# Side-chain chemistry at a nanobody interface

An acidic protein surface interspersed with hydrophobic side chains poses a chemical problem: a binder must cover the nonpolar groups without stripping water from charges that it leaves unpaired. The target here, a gammaproteobacterial protein containing a calcium/calmodulin-dependent protein kinase II association domain, presented such a surface to a 126-residue nanobody.

Target sequence: MNVTAGFRLAISTLIFASAGTAVAQDTTDDAADVILTIEEQWERVQDGDTDWLDEELLDRFSGWPSHAPAPRSKASTGKWNRFFETQRKMVEHELFFQNIVIHGDVAVAHYFYTSASEDKNGDVEVDNGRYTDVLVRTEDGWKFLAWHGGDDD

Starting nanobody: EVQLVESGGGLVQPGGSLRLSCAASGFTVGSYLMSWVRQAPGKGLEWIGRINPKGRAHYNPSLKSLVTISRDNSKNTLYLQMNSLRAEDTATYYCARLKPVRVLETLRLRFEIDYWGQGTTVTVSS

This is the structural model for those sequences.
């Protein structure tokens, strides 16, 4: 199963210009902002960018990968992320959002993912799973408060 | 009043480089998704890339090796650096402010342009 070719084009290259037909419409779509935040975080992981750890996670962040015995703090998430990047590199991903709940300044996003990762030998493994992310609106945009999920197996 | 004013266009030789500027007023450039798009004569709009409030840029894959988007928040100005220019890069270049929206009745993302600049023309010719 190869998911590589179709996924990246859905986000990055689809600009719909509406300036010529613009009217006084709602200028805010919180669900779209949350989707973009999550998509960009996955893209940063795929690109090997580690600055998201400080920029996107709240200080009191609590993440819980499904295979981990306990939740991980912001610092612990960073430590595990640095370790796993020495082992495998994600080369493709796609997210399939199922629901976005906006309640004031809190967002809950439920989505499936598929990803492809390459190990040191050049072997590619495809993983499928689910995540729920909890985000909070701040002056600097949406940031992650919590997540839970992981591979379906 | 929101305004975007592009500058820095002109005639450049093939293989050359050029940096375009977009001066913003009426809003803080660092608080919004900002984008560069271009339109070659007789062609449709082509997206070049975007930069988010945190300074992360994302590019059209076909242009990624040619371009860099940056900004200077102290000058409220967006930049497009272009390198190794070719005749096909001849176009009017526009600065734009984006807002993310969903495709109707789905959770698929798209972008709308809510403000444009007047554009600056780049001609790549010997």
């Amino acid at each position: 199963m190869n998911v590589t070719a179709g996924f990246r084009l859905a986000i990055s290259t689809l600009i719909f210009a509406s300036a010529g037909t613009a009217v006084a419409q709602d200028t805010t779509d919180d669900a779209a902002d949350v989707i973009l935040t999550i998509e960009e975080q996955w893209e940063r992981v795929q690109d090997g960018d580690t600055d998201w750890l400080d920029e996107e996670l709240l200080d009191r962040f609590s993440g819980w990968p499904s295979h981990a015995p306990a939740p991980r703090s912001k610092a612990s998430t960073g430590k595990w992320n640095r370790f796993f990047e020495t082992q495998r590199k994600m080369v493709e991903h796609e997210l399939f959002f199922q629901n976005i709940v906006i309640h004031g300044d809190v967002a809950v996003a439920h989505y499936f993912y598929t990803s492809a990762s390459e190990d040191k030998n050049g072997d590619v493994e495809v993983d499928n799973g689910r995540y729920t992310d909890v985000l909070v609106r701040t002056e600097d945009g949406w940031k992650f408060l919590a997540w839970h999920g992981g591979d379906d197996d | 009043e929101v305004q975007l004013v592009e500058s820095g266009g002109g005639l450049v030789q093939p293989g050359g480089s050029l940096r375009l500027s977009c001066a913003a007023s009426g809003f803080t450039v660092g608080s919004y998704l900002m984008s560069w798009v271009r339109q070659a004569p007789g062609k449709g709009l082509e997206w070049i890339g975007r930069i988010n409030p945190k300074g992360r840029a994302h590019y059209n894959p076909s242009l990624k090796s040619l371009v860099t988007i940056s900004r200077d928040n102290s000058k409220n100005t967006l930049y497009l650096q272009m390198n190794s220019l070719r005749a096909e890069d001849t176009a009017t270049y526009y600065c734009a402010r984006l807002k993310p929206v969903r495709v109707l009745e789905t959770l698929r993302l798209r972008f709308e342009i809510d403000y444009w600049g007047q554009g600056t023309t780049v001609t790549v010719s010997s």

All structures and binding changes were computed, not measured. Each variant was built from and compared with the current lead, the best design up to that point. Residues are numbered sequentially along each chain, without an antibody numbering scheme.

## 1. E112L

E112L was predicted to leave binding about the same and was not kept. Neither glutamate nor leucine at this CDR3 position held a steady target contact, which probably made the charge dispensable.

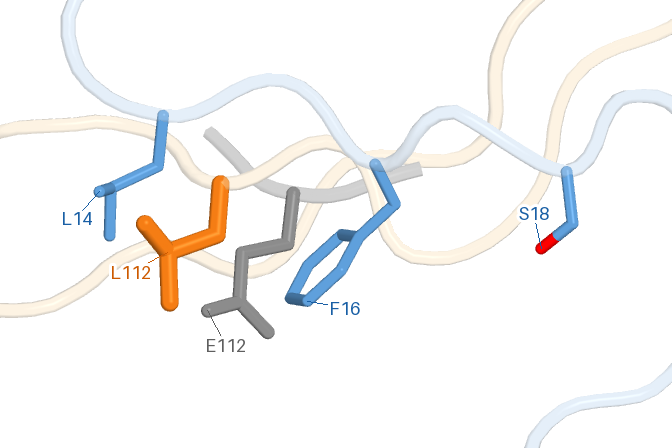
E112L near target Leu14, Phe16 and Ser18, with the old side chain gray, the new one orange and target residues blue. Here and below, any dashes link polar atoms that lie close in one sampled model; only those that persist from model to model count as bonds in the text.

## 2. L107N and L109I

Together, L107N and L109I were predicted to diminish binding. In the current lead's CDR3, Leu107 lay against target Ile35 and the stretch from Phe97 to Ile100, while Leu109 covered target Ala32 and Leu36. The variant could not be placed reliably. Either a polar amide or altered branching might have spoiled this packing.

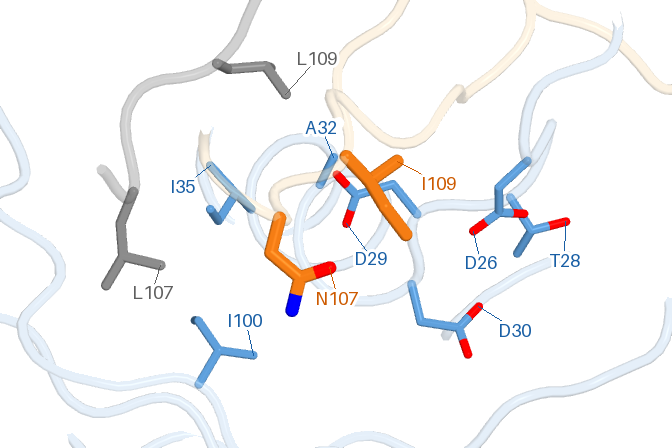
L107N and L109I laid onto the earlier pose, near target Ala32, Ile35 and Ile100.

## 3. V101I

The conservative substitution V101I diminished predicted binding. Val101 in CDR3 had only grazed target Asp29 and Ala32. There may have been no room for another carbon, but the variant's pose was too uncertain to show this.

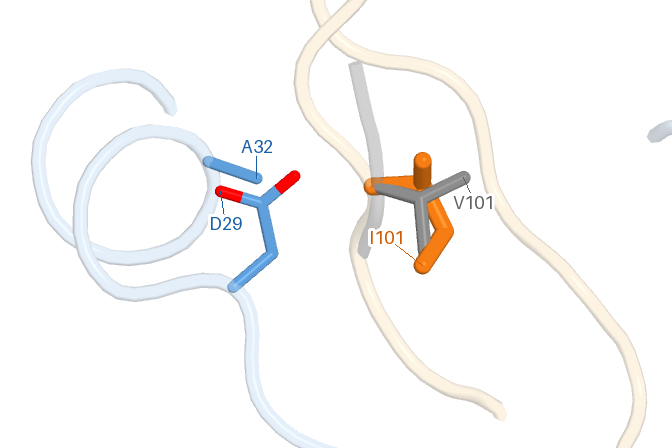
V101I overlaid on the earlier pose beside target Asp29 and Ala32.

## 4. S35Y

S35Y was predicted to diminish binding greatly. Ser35 in CDR1 had no stable target contact, and the variant had no dependable pose, so contacts offered no explanation. A bulky ring may have disturbed the nanobody's own packing.

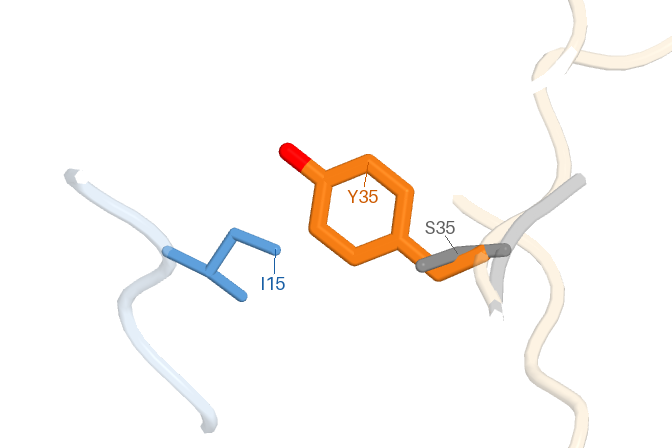
S35Y superimposed on the earlier pose, with target Ile15.

## 5. R102L

R102L boosted predicted binding and gave a new lead. Arg102 in CDR3 had formed a salt bridge and a backbone hydrogen bond with target Asp29 while resting against Ala31, Ala32 and Ile35. Leucine gave up the polar bonds but retained those three nonpolar partners, plausibly covering them without the cost of partly burying a charge. The pose also shifted, pairing binder Arg108 with target Glu94.

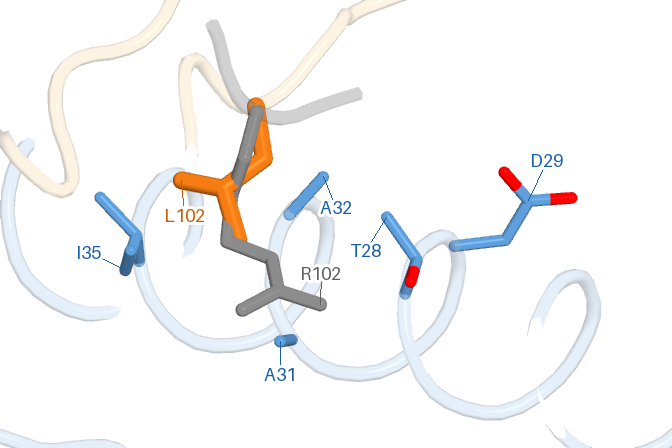
R102L among target Asp29, Ala31, Ala32 and Ile35.

## 6. R108Y

Predicted binding hardly moved with R108Y, so arginine stayed. The CDR3 salt bridge to target Glu94 disappeared, and tyrosine found no lasting partner. That bridge therefore seemed to contribute little, as is common for ion pairs exposed to water.

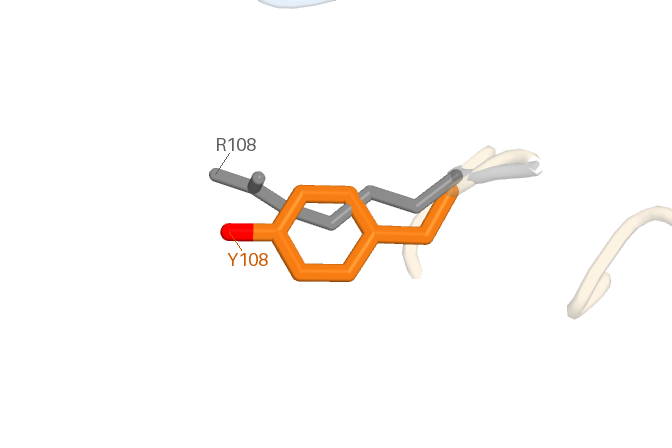
R108Y with the old binder laid onto the new pose and no target residue close enough to draw.

## 7. L102F

L102F sharply diminished predicted binding. Binder Leu102 had fitted against target Ala31, Ala32 and Ile35, whereas the phenylalanine variant had no trustworthy placement. Hydrophobicity alone was apparently insufficient: a large, rigid ring may not have suited this helical surface.

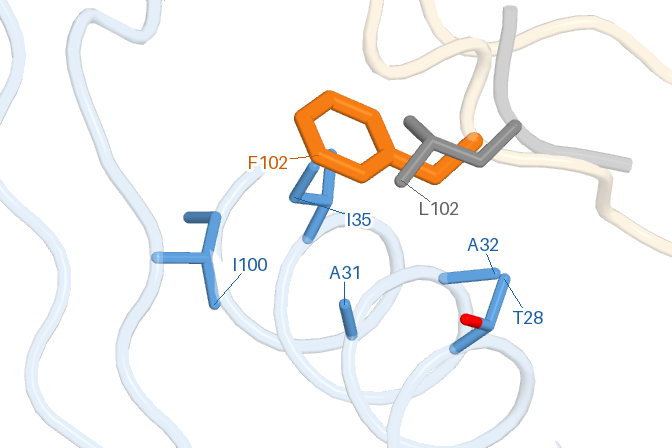
L102F beside target Ala31, Ala32 and Ile35.

## 8. L104Q

L104Q made no appreciable difference to predicted binding and was set aside. Leu104 in CDR3 had brushed target Thr28, and glutamine formed a hydrogen bond to it, while binder Leu102 lost contact with target Ala31. The new bond may simply have replaced one to water.

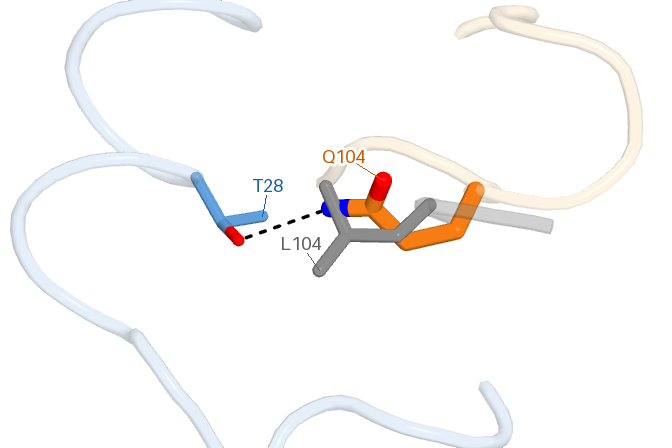
L104Q beside target Thr28, with the old binder laid onto the new pose.

## 9. H58Y

H58Y was predicted to boost binding and joined R102L in the current lead. His58 in CDR2 had rested against target Glu40 and Glu43; tyrosine kept both and also reached Arg44. Charged side chains have nonpolar stems, and the larger ring probably covered more of them.

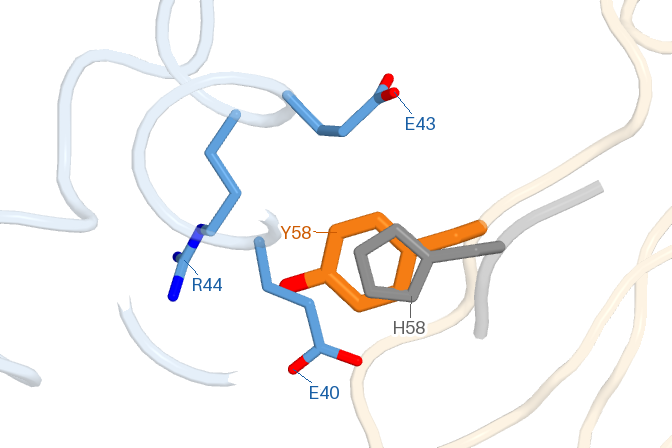
H58Y against target Glu40, Glu43 and Arg44.

## 10. F111V

With F111V, predicted binding diminished. Phe111 in CDR3 had contacted target Leu36, which the shorter valine failed to reach. Binder Pro100 also lost that contact. New interactions of binder Lys54 with target Gly141 and Trp142 did not compensate, suggesting that covering Leu36 mattered more.

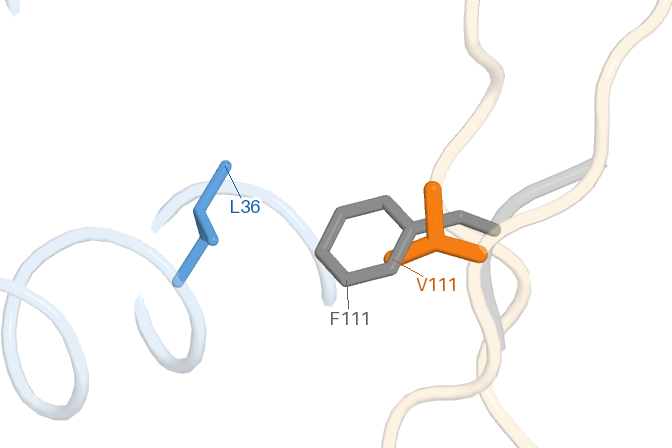
F111V beside target Leu36.

## 11. N52R and R56K

The CDR2 pair N52R and R56K was predicted to diminish binding. Binder Asn52 had hydrogen-bonded to target Glu40; arginine formed salt bridges with target Glu40 and Glu56 but approached the positive Arg44. Lysine at binder position 56 kept the bridge to target Asp49 and lost the one to Glu55, while binder Lys54 lost its bridge to target Glu56. Repulsion and lost pairings may have outweighed the gains, though neither substitution was isolated.

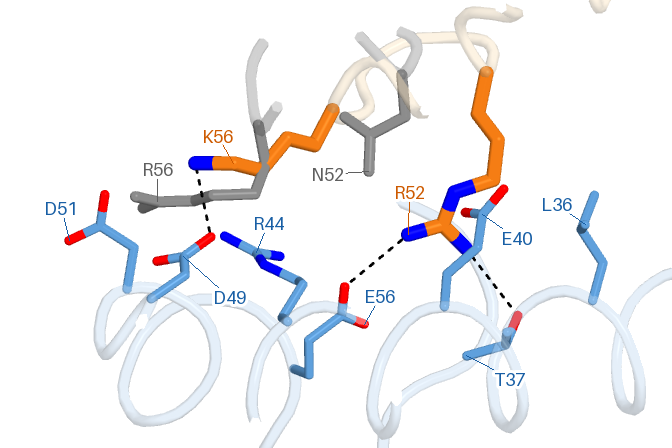
N52R and R56K among target Glu40, Arg44, Asp49 and Glu56.

## 12. R56T and L102F

Combining R56T with L102F greatly diminished predicted binding. No reliable pose showed what became of binder Arg56's salt bridges or Leu102's helix contacts. L102F alone had been similarly damaging in trial 7, making it the likely cause and leaving threonine's effect unknown.

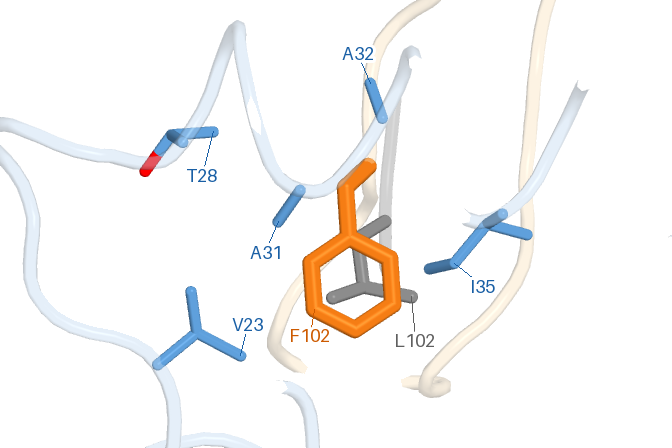
L102F from the double substitution, near target Thr28, Ala32 and Ile35.

## 13. R56K and Y58N

R56K with Y58N was predicted to diminish binding. Binder Lys56 paired with target Asp47 and Asp49, where arginine had paired with Asp49 and Glu55. Binder Asn58 only skimmed target Glu43, surrendering tyrosine's broad contact with Glu40, Glu43 and Arg44. This fitted the apparent value of the ring, although lysine could have shared the blame.

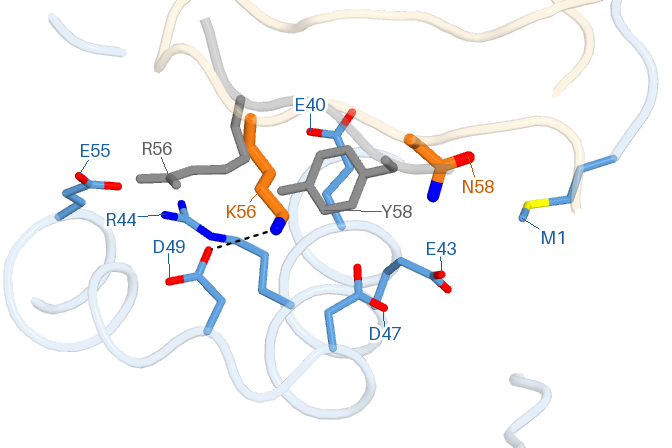
R56K and Y58N near target Glu40, Glu43, Arg44, Asp47 and Asp49.

## 14. R56Y

R56Y left predicted binding essentially unchanged, and the current lead stood. Binder Arg56 had bridged to target Asp49 and Glu55 while lying close to the like-charged Arg44. Tyrosine instead lay against target Glu40 and Arg44 and hydrogen-bonded to Asp47. Lost attraction and relieved repulsion may have roughly cancelled.

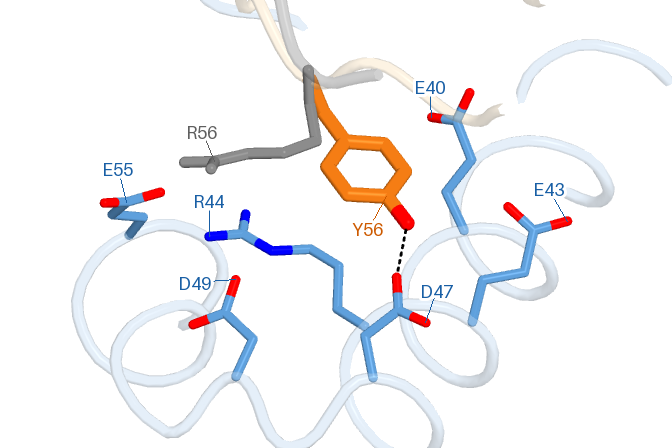
R56Y among target Glu40, Arg44, Asp47, Asp49 and Glu55.

## 15. K54R

The prediction for K54R was about neutral, so lysine remained in CDR2. Both residues formed a salt bridge with target Glu56. Arginine added hydrogen bonds to the target backbone at Glu55 and Asp140, perhaps offset by its approach to target Lys143.

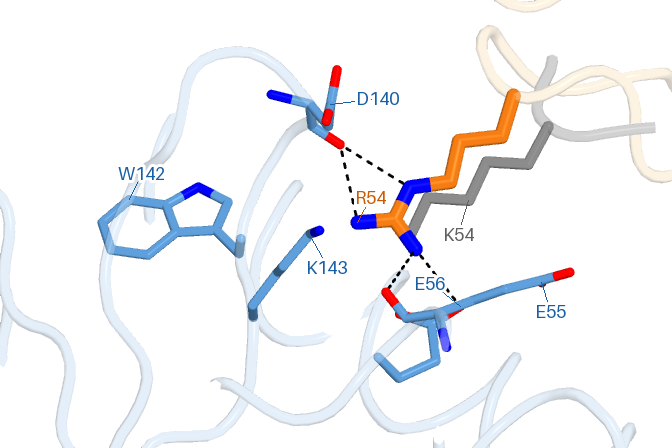
K54R near target Glu55, Glu56, Asp140 and Lys143.

## 16. L107R and L109Y

Predicted binding diminished steeply with L107R and L109Y. Binder Leu107 had covered target Phe97, Gln98 and Asn99, and binder Leu109 had covered target Ala32, Ile35 and Leu36. The variant's position was unresolved. Added charge, added bulk or both could have disrupted these contacts.

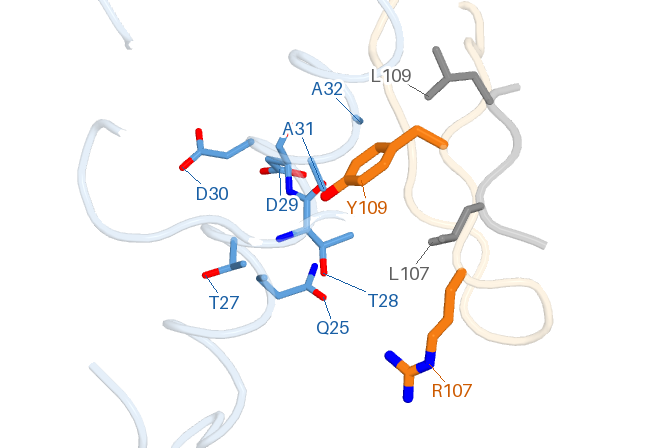
L107R and L109Y laid onto the earlier pose, near target Thr28, Asp29, Ala31 and Ala32.

## 17. R56Y and P100V

R56Y with P100V was predicted to boost binding, and both were carried forward. Binder Tyr56 replaced arginine's salt bridges with a hydrogen bond to target Glu55, lying against that residue and Arg44. In CDR3, Pro100 had rested on target Leu36, whereas valine only grazed Ala32 and Leu36; binder Leu33 now contacted Leu36.

Because R56Y alone had been neutral on the same lead, P100V appeared to make the difference, at least alongside tyrosine. Valine's own contacts did not explain the gain. Removing proline's backbone constraint may have let the loops settle differently.

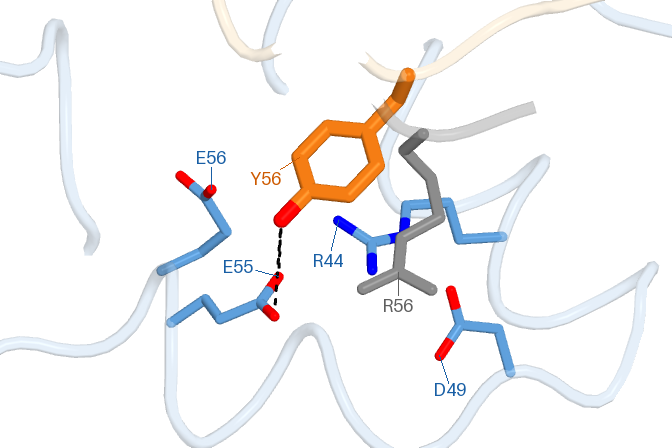
R56Y beside target Arg44, Asp49, Glu55 and Glu56.

## 18. R50Q and L104D

R50Q and L104D together diminished predicted binding and were not retained. In CDR2, glutamine lost Arg50's salt bridge to target Glu40 and made only slight contact with Phe7. Binder Asp104 lost leucine's light touch on target Thr28, and binder Leu102 slipped off target Ala31 and Ile35. The missing bridge and a new negative charge near an acidic surface were both plausible causes.

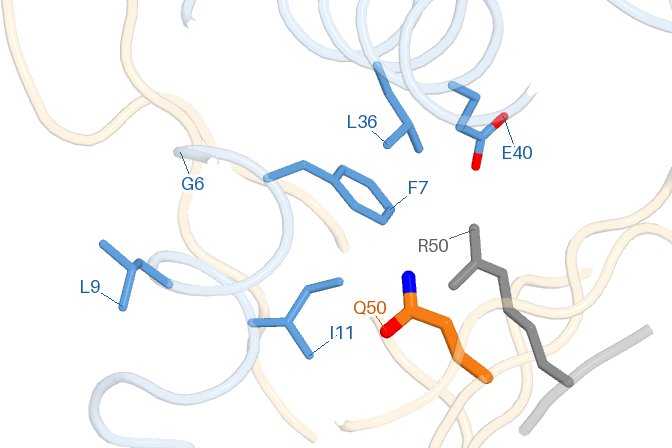
R50Q near target Phe7, Leu36 and Glu40.

## The resulting design and the target's preferences

The best design was that of trial 17, carrying R56Y, H58Y, P100V and R102L. It was predicted to bind far better than the start, with moderate confidence in the modelled interface.

Final nanobody: EVQLVESGGGLVQPGGSLRLSCAASGFTVGSYLMSWVRQAPGKGLEWIGRINPKGYAYYNPSLKSLVTISRDNSKNTLYLQMNSLRAEDTATYYCARLKVVLVLETLRLRFEIDYWGQGTTVTVSS

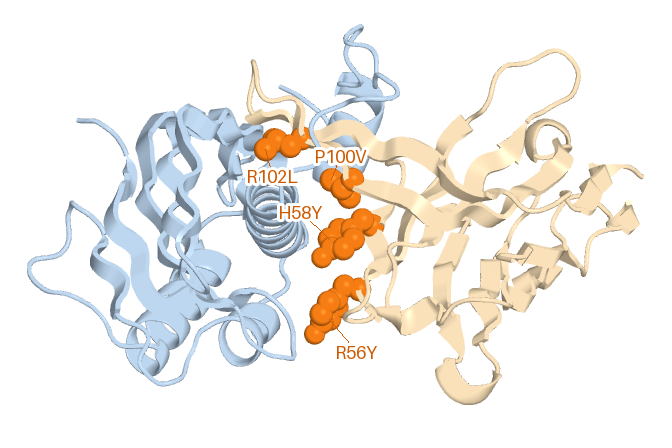
The final complex, with the target pale blue, the binder pale orange and side chains that differ from the start as orange spheres.

The predictions favored well-fitted nonpolar side chains in CDR3. Leu102, Leu109 and Phe111 covered the target helix bearing Ala32, Ile35 and Leu36, while binder Leu107 met the neighboring strand. Valine was preferred to proline at binder position 100 when Tyr56 was present.

Against the charged region, they favored aromatic rings and selectively placed polar groups in CDR2. Tyr58 lay across target Glu40, Glu43 and Arg44, and Tyr56 met target Arg44 and Glu55, although tyrosine at 56 brought no gain alone. Binder Arg50 and Asn52 engaged target Glu40, and either lysine or arginine at binder position 54 paired with target Glu56. Binder positions 104, 108 and 112 tolerated the single substitutions tried.

The predictions argued against extra bulk at binder positions 35 and 101, an aromatic ring at 102, a small side chain at 111, and replacing the leucines at 107 and 109 together. They also cautioned against adding positive charge near target Arg44, even on so acidic a surface.